# Fitting an antibody Fv to a helical HEPN domain protein

The starting design is an antibody Fv set against a mostly helical surface of its target, a SAV-6107-like HEPN domain-containing protein from Amycolatopsis.

Target: MTSVLTDNLGNTRPVPRPRPRPVTSDTLAELARLAALAELARRSSPSLMHHAILAGTSPATVAAAAQVDVAEAHIRWHEWADTAVGRDEYLRVHTAFAEAVVARHDALEEDL

Starting design: VH: EVTLKESGPALVKPTQTLTLTCTFSGFSLSELNVQVGWIRQPPGKALEWLANIDGDDDKYYNPSLKNRLTISKDTSKNQVVLTMTNMDPVDTATYYCARVENRRLAVWGQGTMVTVSS VL: DIQMTQSPSSLSASVGDRVTITCLASEDIKYEIAWYQQKPGKAPKLLIYANAFLDSGVPSRFSGSGSGTDYTLTISSLQPEDFATYYCQQGYTDVLTFGGGTKVEIK

Here is the predicted structure of the unmutated complex.
Amino acid sequence: MTSVLTDNLGNTRPVPRPRPRPVTSDTLAELARLAALAELARRSSPSLMHHAILAGTSPATVAAAAQVDVAEAHIRWHEWADTAVGRDEYLRVHTAFAEAVVARHDALEEDL
Amino acid sequence: EVTLKESGPALVKPTQTLTLTCTFSGFSLSELNVQVGWIRQPPGKALEWLANIDGDDDKYYNPSLKNRLTISKDTSKNQVVLTMTNMDPVDTATYYCARVENRRLAVWGQGTMVTVSS
Amino acid sequence: DIQMTQSPSSLSASVGDRVTITCLASEDIKYEIAWYQQKPGKAPKLLIYANAFLDSGVPSRFSGSGSGTDYTLTISSLQPEDFATYYCQQGYTDVLTFGGGTKVEIK
């Protein structure tokens, strides 16, 4: 499907098509970049939750910042912490999360 | 896949020393927060924890049995050995080894029955 | 040593029933409790760790809850394959201790 242009001297050349956005190349590069960012966030988020809670931030606030509920934040933190933190810090943060998960559950049942 | 298997004698006479070996694959004791432990269960009775050993060779024993138990490892063979001295008929039980993950018993062997009888 | 008192020691229930098993610890164990299922002639199997986390492949009808010294395993709708003995275990200290077990019989 090639159209041609004819100039005032009768010569022909192909009509330049508007270049489609290089969707496959730019789109695949953008998908790879987003995947890398998502992976970085996944690896880094639990340690940030951990240190914020040790510094006094509530688990509910930390979960809200991560845009997940506190039960999901607890699971993500625990998967990392299970092998990455010492016993004393683990217990402090685990207890804080566990209490916040219970408090959230109780609040939802009261609204029913 | 993580697997553990107990081996040792099925019959031990009173006063003898029991030696049990746990052979495992799919993990190494050098992994952080990974331990291997021993648990026993007398027929029809509850589970009783005996001992754990971690990749740093730190050892933890049930205090009521501490003077009778020795746990050790051979990392090159991926084996853990439990020795229990002065066996008595009340020690008749199924003995399990298990992979310990952060103080929970995540993967268990099939168990080996040890009978202590004259 | 932390003593774990598990109750009831046995129970009978029908398929579809909600079953509740409790463990009382002699001191605060900070949510560091695990639950195991053992079928006759088999090794125990981890169900729940750190109070509320299901082990991989465990059906969602199993749940754990509690705090302080009081902890509960719940089976929301009992199935025939849930006939087993259940044990709690505290992991708060380096000396692990189990509850006495609860035998669940299906009517």

All structures and binding outcomes here are computational estimates, and none has been measured. Binder residues are marked VH or VL and numbered sequentially along each chain; unmarked residues belong to the target.

The VH loops meet Asp82, Thr83 and Arg87. VL covers His74, Ile75 and His78 on one helix, and the face from Arg87 to Glu99 on the next.

## The VL loops and their neighbors

VL Tyr31 rests against Thr95, Ala98 and Glu99. Does swapping it to Phe affect binding?

Prediction: It seems to; binding improves, and the swap is kept. Phe retains those contacts and adds Val102. Shedding the hydroxyl may suit this partly nonpolar patch.

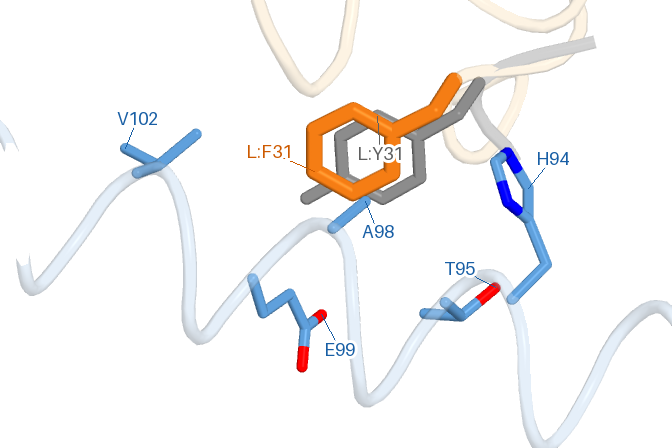
VL Tyr31 to Phe near Thr95, Ala98, Glu99 and Val102, with the old side chain gray, the new one orange and target residues blue. These views use one predicted model apiece and draw its polar contacts as dashes; some don't hold up in repeat predictions, and the text doesn't count them.

VL Tyr92 lies against Leu91. What is the call on VL Tyr92 to Trp: keep, cut or indifferent?

Prediction: Cut; binding is far worse. The variant has no reliable pose, so contacts cannot explain the loss, though the larger ring may not fit.

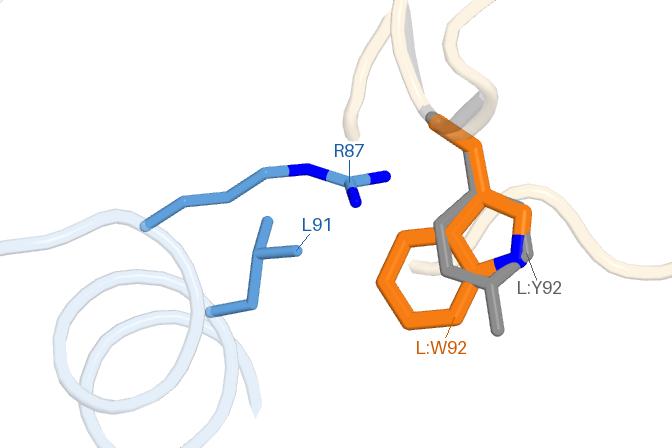
VL Tyr92 to Trp, with Arg87 and Leu91.

VL Asn51 has no lasting target contact. Would VL Asn51 to Phe improve on the running best?

Prediction: Yes, an improvement, and it carries forward. The ring reaches Ala98 and Val102. Covering these nonpolar side chains probably outweighs the packing that VH Leu32 loses elsewhere.

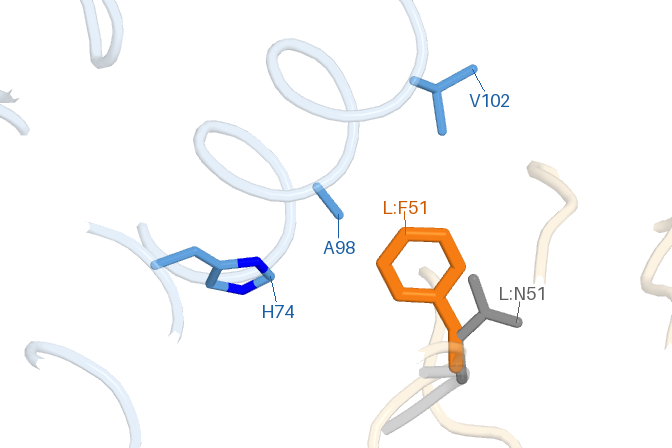
VL Asn51 to Phe, with His74, Ala98 and Val102.

VL Phe53 touches His74, Ile75 and His78, while VH Glu101 and VL Asp94 have no steady partner. How would VH Glu101 to Arg, VL Phe53 to Ile and VL Asp94 to Met together change engagement?

Prediction: They strengthen it, and all three stay. VH Arg101 forms a salt bridge with Asp82, VL Ile53 keeps the old contacts, and VL Met94 finds none. Removing negative charge near Asp82 plausibly helps, but no single swap can be credited.

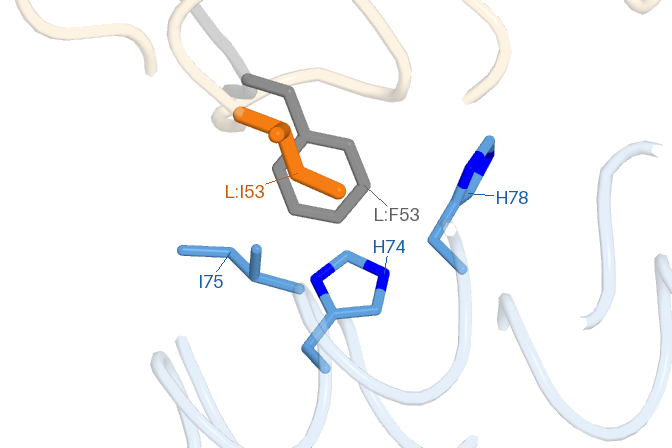
VL Phe53 to Ile, with His74, Ile75 and His78.

## CDR-H3 between Asp82 and Tyr90

VH Asn102 hydrogen-bonds to Asp82 and Tyr90 and leans on the latter. Does swapping it to Phe affect binding?

Prediction: It seems to; binding weakens. Phe lies against Ala81, Asp82 and Tyr90, which in this setting apparently does not repay the lost hydrogen bonds.

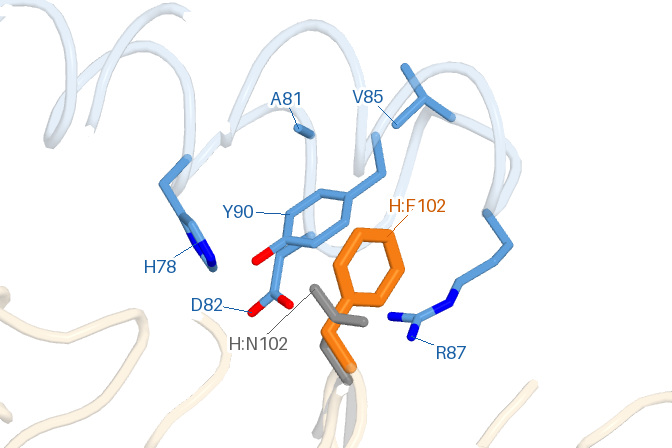
VH Asn102 to Phe, with Ala81, Asp82 and Tyr90.

Now pair VH Asn102 to Phe with VL Ala52 to Ser, at a position with no stable target contact. Keep, cut or indifferent?

Prediction: Cut; binding worsens. Phe makes the same contacts as in the previous variant, and VL Ser52 only grazes His74, seemingly too little to compensate.

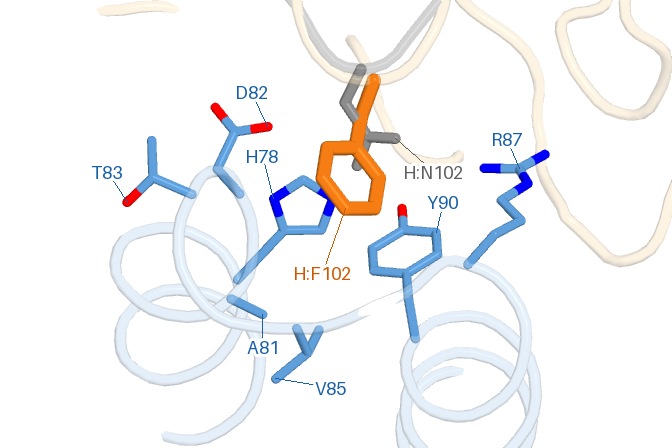
VH Asn102 to Phe, with Ala81, Asp82, Arg87 and Tyr90.

VH Arg103 presses against Arg87, positive charge beside positive charge. Would VH Arg103 to Gly, together with VH Asn102 to Phe, improve on the running best?

Prediction: Yes, an improvement, and both swaps are kept. The ring now meets Asp82, Gly86, Arg87 and Tyr90. VL Met94 also reaches Arg87, although VL Glu32 loses its salt bridge there. Since Phe alone does worse, Gly makes the difference, probably by relieving repulsion and giving the ring room.

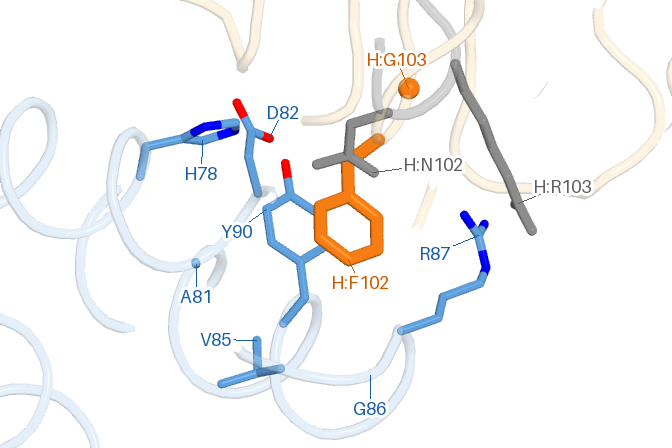
VH Asn102 to Phe and VH Arg103 to Gly, with Asp82, Gly86, Arg87 and Tyr90.

## The middle of the interface and the VH edge

VL Ala50 lightly brushes His74, His78, Tyr90 and His94. How would VL Ala50 to Ile change engagement?

Prediction: It weakens engagement greatly. Ile presses on His78, Tyr90 and His94, but the hydrogen bonds from VL Glu32 to Tyr90 and from the VL Phe31 backbone to His94 disappear. The added bulk likely displaces its neighbors.

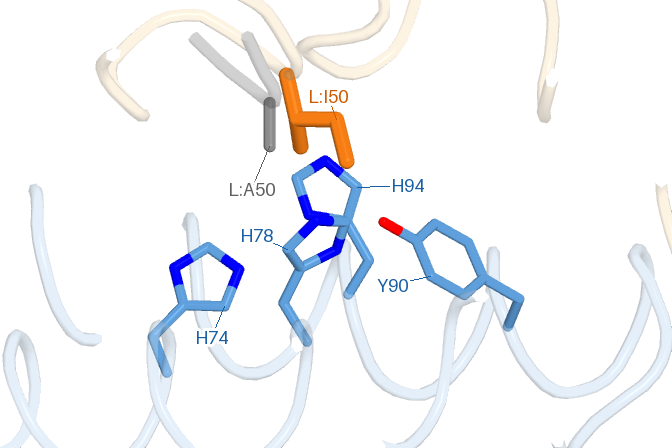
VL Ala50 to Ile, with His74, His78, Tyr90 and His94.

VH Phe102 sits among Asp82, Gly86, Arg87 and Tyr90. With VH Gly103 in place, does returning VH Phe102 to Asn affect binding?

Prediction: It seems to; binding weakens. Asn bonds to Asp82 and touches Tyr90 but gives up Gly86 and Arg87. The ring appears to contribute once its neighbor is small.

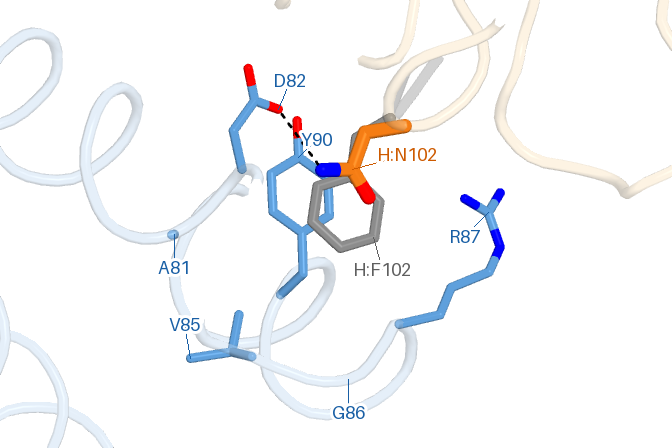
VH Phe102 to Asn, with Asp82, Gly86, Arg87 and Tyr90.

VH Leu32 rests on Thr83 and Ala84. Is VH Leu32 to Tyr a case of keep, cut or indifferent?

Prediction: Indifferent; binding is about flat, and the running best stands. Tyr holds no steady contact, suggesting that this edge contributes little.

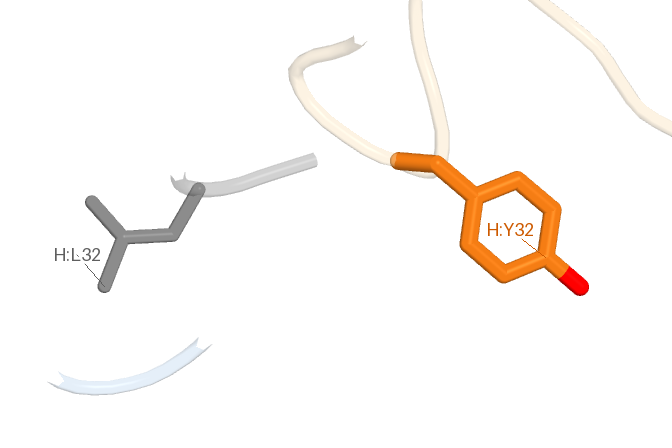
VH Leu32 to Tyr, with the old binder laid onto the new pose and no target residue near enough to draw.

VH Arg104 forms a salt bridge with Asp82. Would VH Arg104 to Asp improve on the running best?

Prediction: No, a step backward. The new side chain loses touch with the target, as might be expected of an acid near another acid. VH Arg101 takes up a bridge to Asp82, apparently without making good the loss.

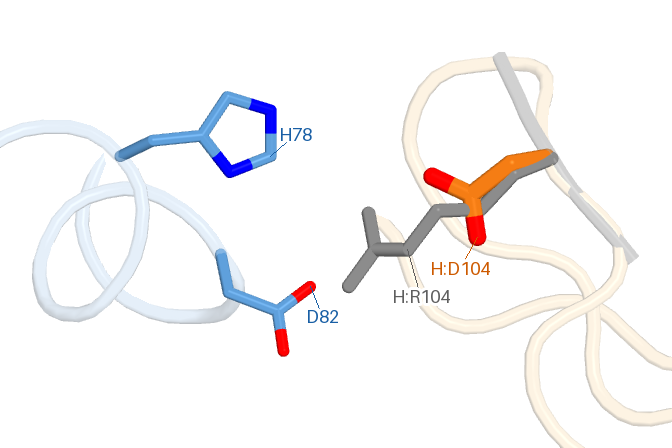
VH Arg104 to Asp, with His78 and Asp82.

## Across both chains

VH Leu32 contacts Thr83 and Ala84, and VL Gly91 just reaches Arg87. How would VH Leu32 to Thr with VL Gly91 to Met change engagement?

Prediction: They weaken it. Thr keeps only Thr83, Met still only skims Arg87, and VL Tyr92 loses Leu91. Met may disturb its loop, but the swaps are not tested separately.

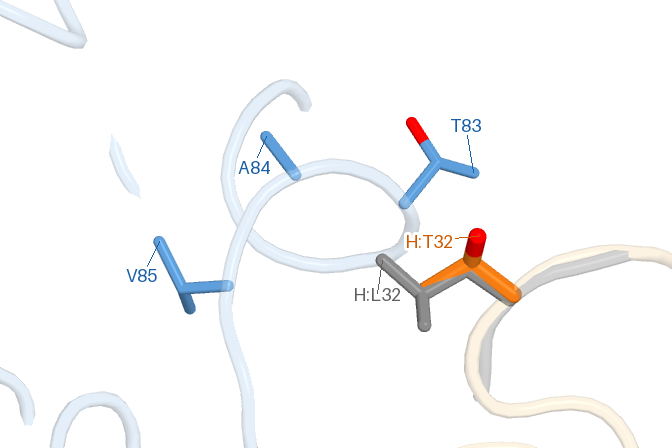
VH Leu32 to Thr, with Thr83, Ala84 and Val85.

VH Phe102 spans Asp82 to Tyr90, while VL Phe31 and VL Phe51 together cover Ala98, Glu99, Val101 and Val102. Does combining VH Phe102 to Asn, VL Phe31 to Ser and VL Phe51 to Leu affect binding?

Prediction: It seems to; binding weakens. Asn contacts Asp82 and Tyr90, Ser keeps only a backbone bond to His94, and Leu scarcely reaches Ala98 and Val102. The VH swap is unfavorable alone, so the cost of the others is unclear.

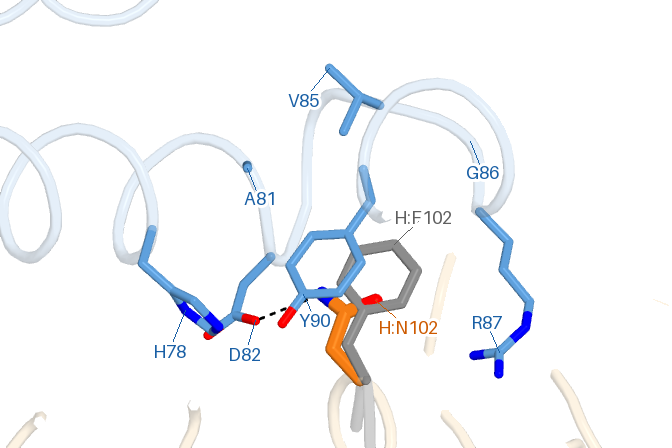
VH Phe102 to Asn, with His78, Asp82, Arg87 and Tyr90.

VL Ile53 lies on His74, Ile75 and His78; VL Ala50 brushes Tyr90 and nearby histidines; VH Phe102 also meets Tyr90. Keep, cut or indifferent for VH Phe102 to Val, VL Ala50 to His and VL Ile53 to His?

Prediction: Cut; binding is far worse. VH Val102 touches Tyr90 and Leu91, VL His50 bonds to Tyr90 and meets His94, and VL His53 loses His74. The hydrogen bonds lost with VL Ile50 vanish again, hinting at crowding, though any of the swaps could contribute.

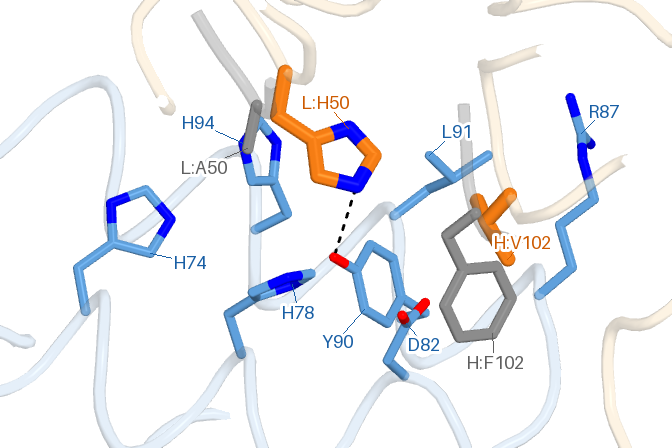
VH Phe102 to Val and VL Ala50 to His, with His78, Tyr90, Leu91 and His94.

## VL along the two helices

VL Phe31 covers Ala98, Glu99 and Val102, and its backbone bonds to His94. Would VL Phe31 to Ala improve on the running best?

Prediction: No, roughly equal, so Phe stays. Ala keeps only the backbone bond. The ring seems dispensable here, perhaps because VL Phe51 covers much of the same patch.

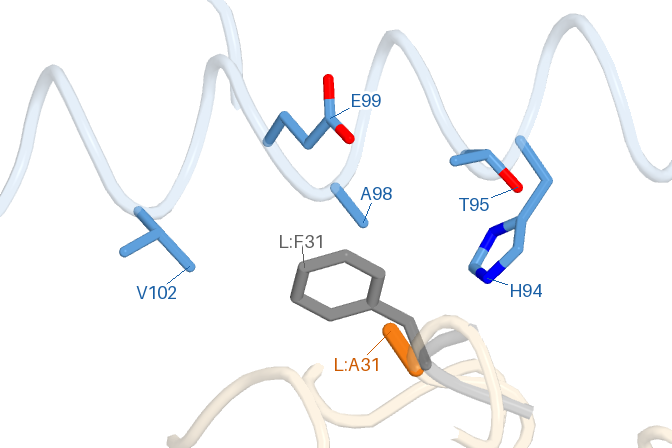
VL Phe31 to Ala, with His94, Ala98, Glu99 and Val102.

VL Ile53 contacts His74, Ile75 and His78; VL Tyr92 rests on Leu91 and bonds through its backbone to Arg87. How would VL Ile53 to His with VL Tyr92 to Asn change engagement?

Prediction: They weaken it greatly. His keeps the same partners, while Asn retains the backbone bond but loses Leu91. Poorer nonpolar packing is a plausible cause, and either swap may be responsible.

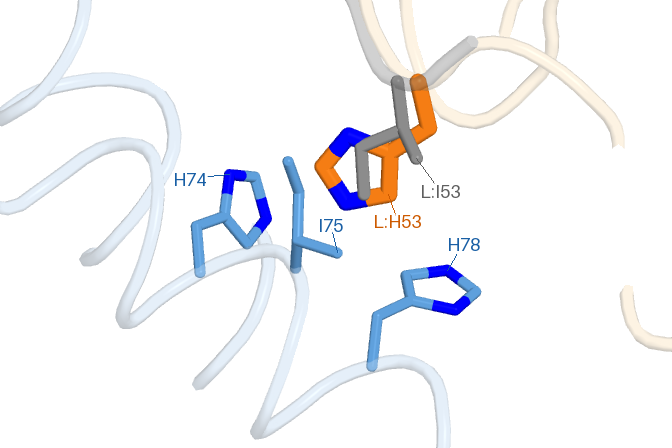
VL Ile53 to His, with His74, Ile75 and His78.

VL Ala50 sits just within reach of His74, His78, Tyr90 and His94. Does swapping it to Val affect binding?

Prediction: It seems to; binding weakens sharply. Val meets His78 and His94, but VL Phe31 loses its bond to His94, VL Phe51 loses Val101, and VH Phe102 loses Gly86. Even a small branched side chain appears too bulky.

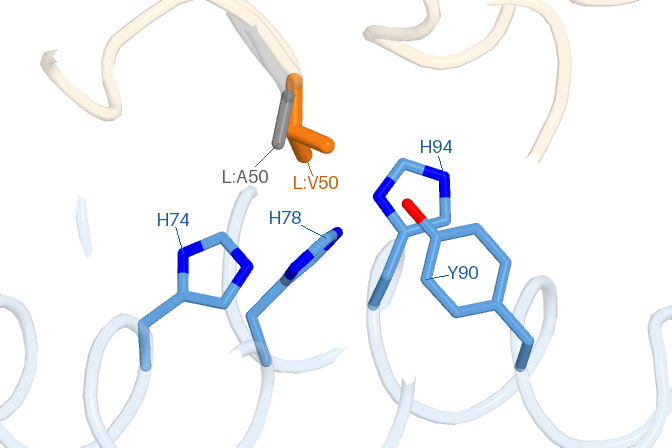
VL Ala50 to Val, with His74, His78, Tyr90 and His94.

## What the target wants

The best design overall is the variant that introduces VH Phe102 with VH Gly103. It also carries VH Arg101, VL Phe31, VL Phe51, VL Ile53 and VL Met94. Its modelled interface is confident, and it is predicted to bind far better than the start.

Final design: VH: EVTLKESGPALVKPTQTLTLTCTFSGFSLSELNVQVGWIRQPPGKALEWLANIDGDDDKYYNPSLKNRLTISKDTSKNQVVLTMTNMDPVDTATYYCARVRFGRLAVWGQGTMVTVSS VL: DIQMTQSPSSLSASVGDRVTITCLASEDIKFEIAWYQQKPGKAPKLLIYAFAILDSGVPSRFSGSGSGTDYTLTISSLQPEDFATYYCQQGYTMVLTFGGGTKVEIK

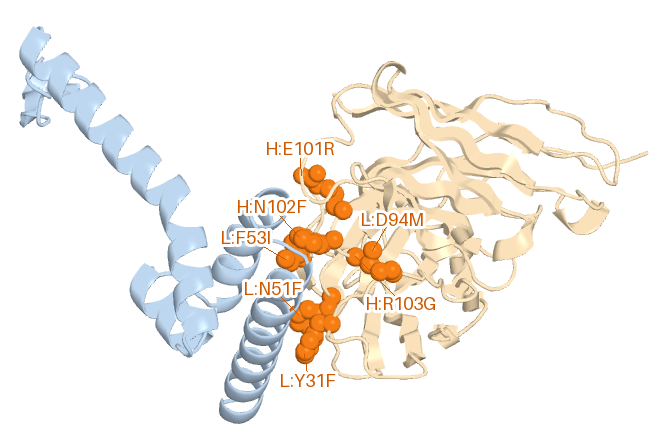
The whole final complex, with the target pale blue, the binder pale orange and side chains that differ from the start as orange spheres.

On VH, the predictions favor a positive charge at position 104 for Asp82, and an aromatic ring at position 102 against Gly86, Arg87 and Tyr90, provided Gly replaces the neighboring VH Arg103. On VL, they favor Phe at position 51 over Ala98, Val101 and Val102, and a small Ala at position 50. They also support retaining VL Tyr92 on Leu91 and, less directly, a nonpolar VL residue 53 by Ile75 and the CDR-L1 hydrogen bonds to Tyr90 and His94. VL position 31 and VH position 32 allow some latitude.

The predictions argue against extra bulk at VL position 50, Trp at VL position 92, an acid at VH position 104, and making VL positions 53 and 92 polar together.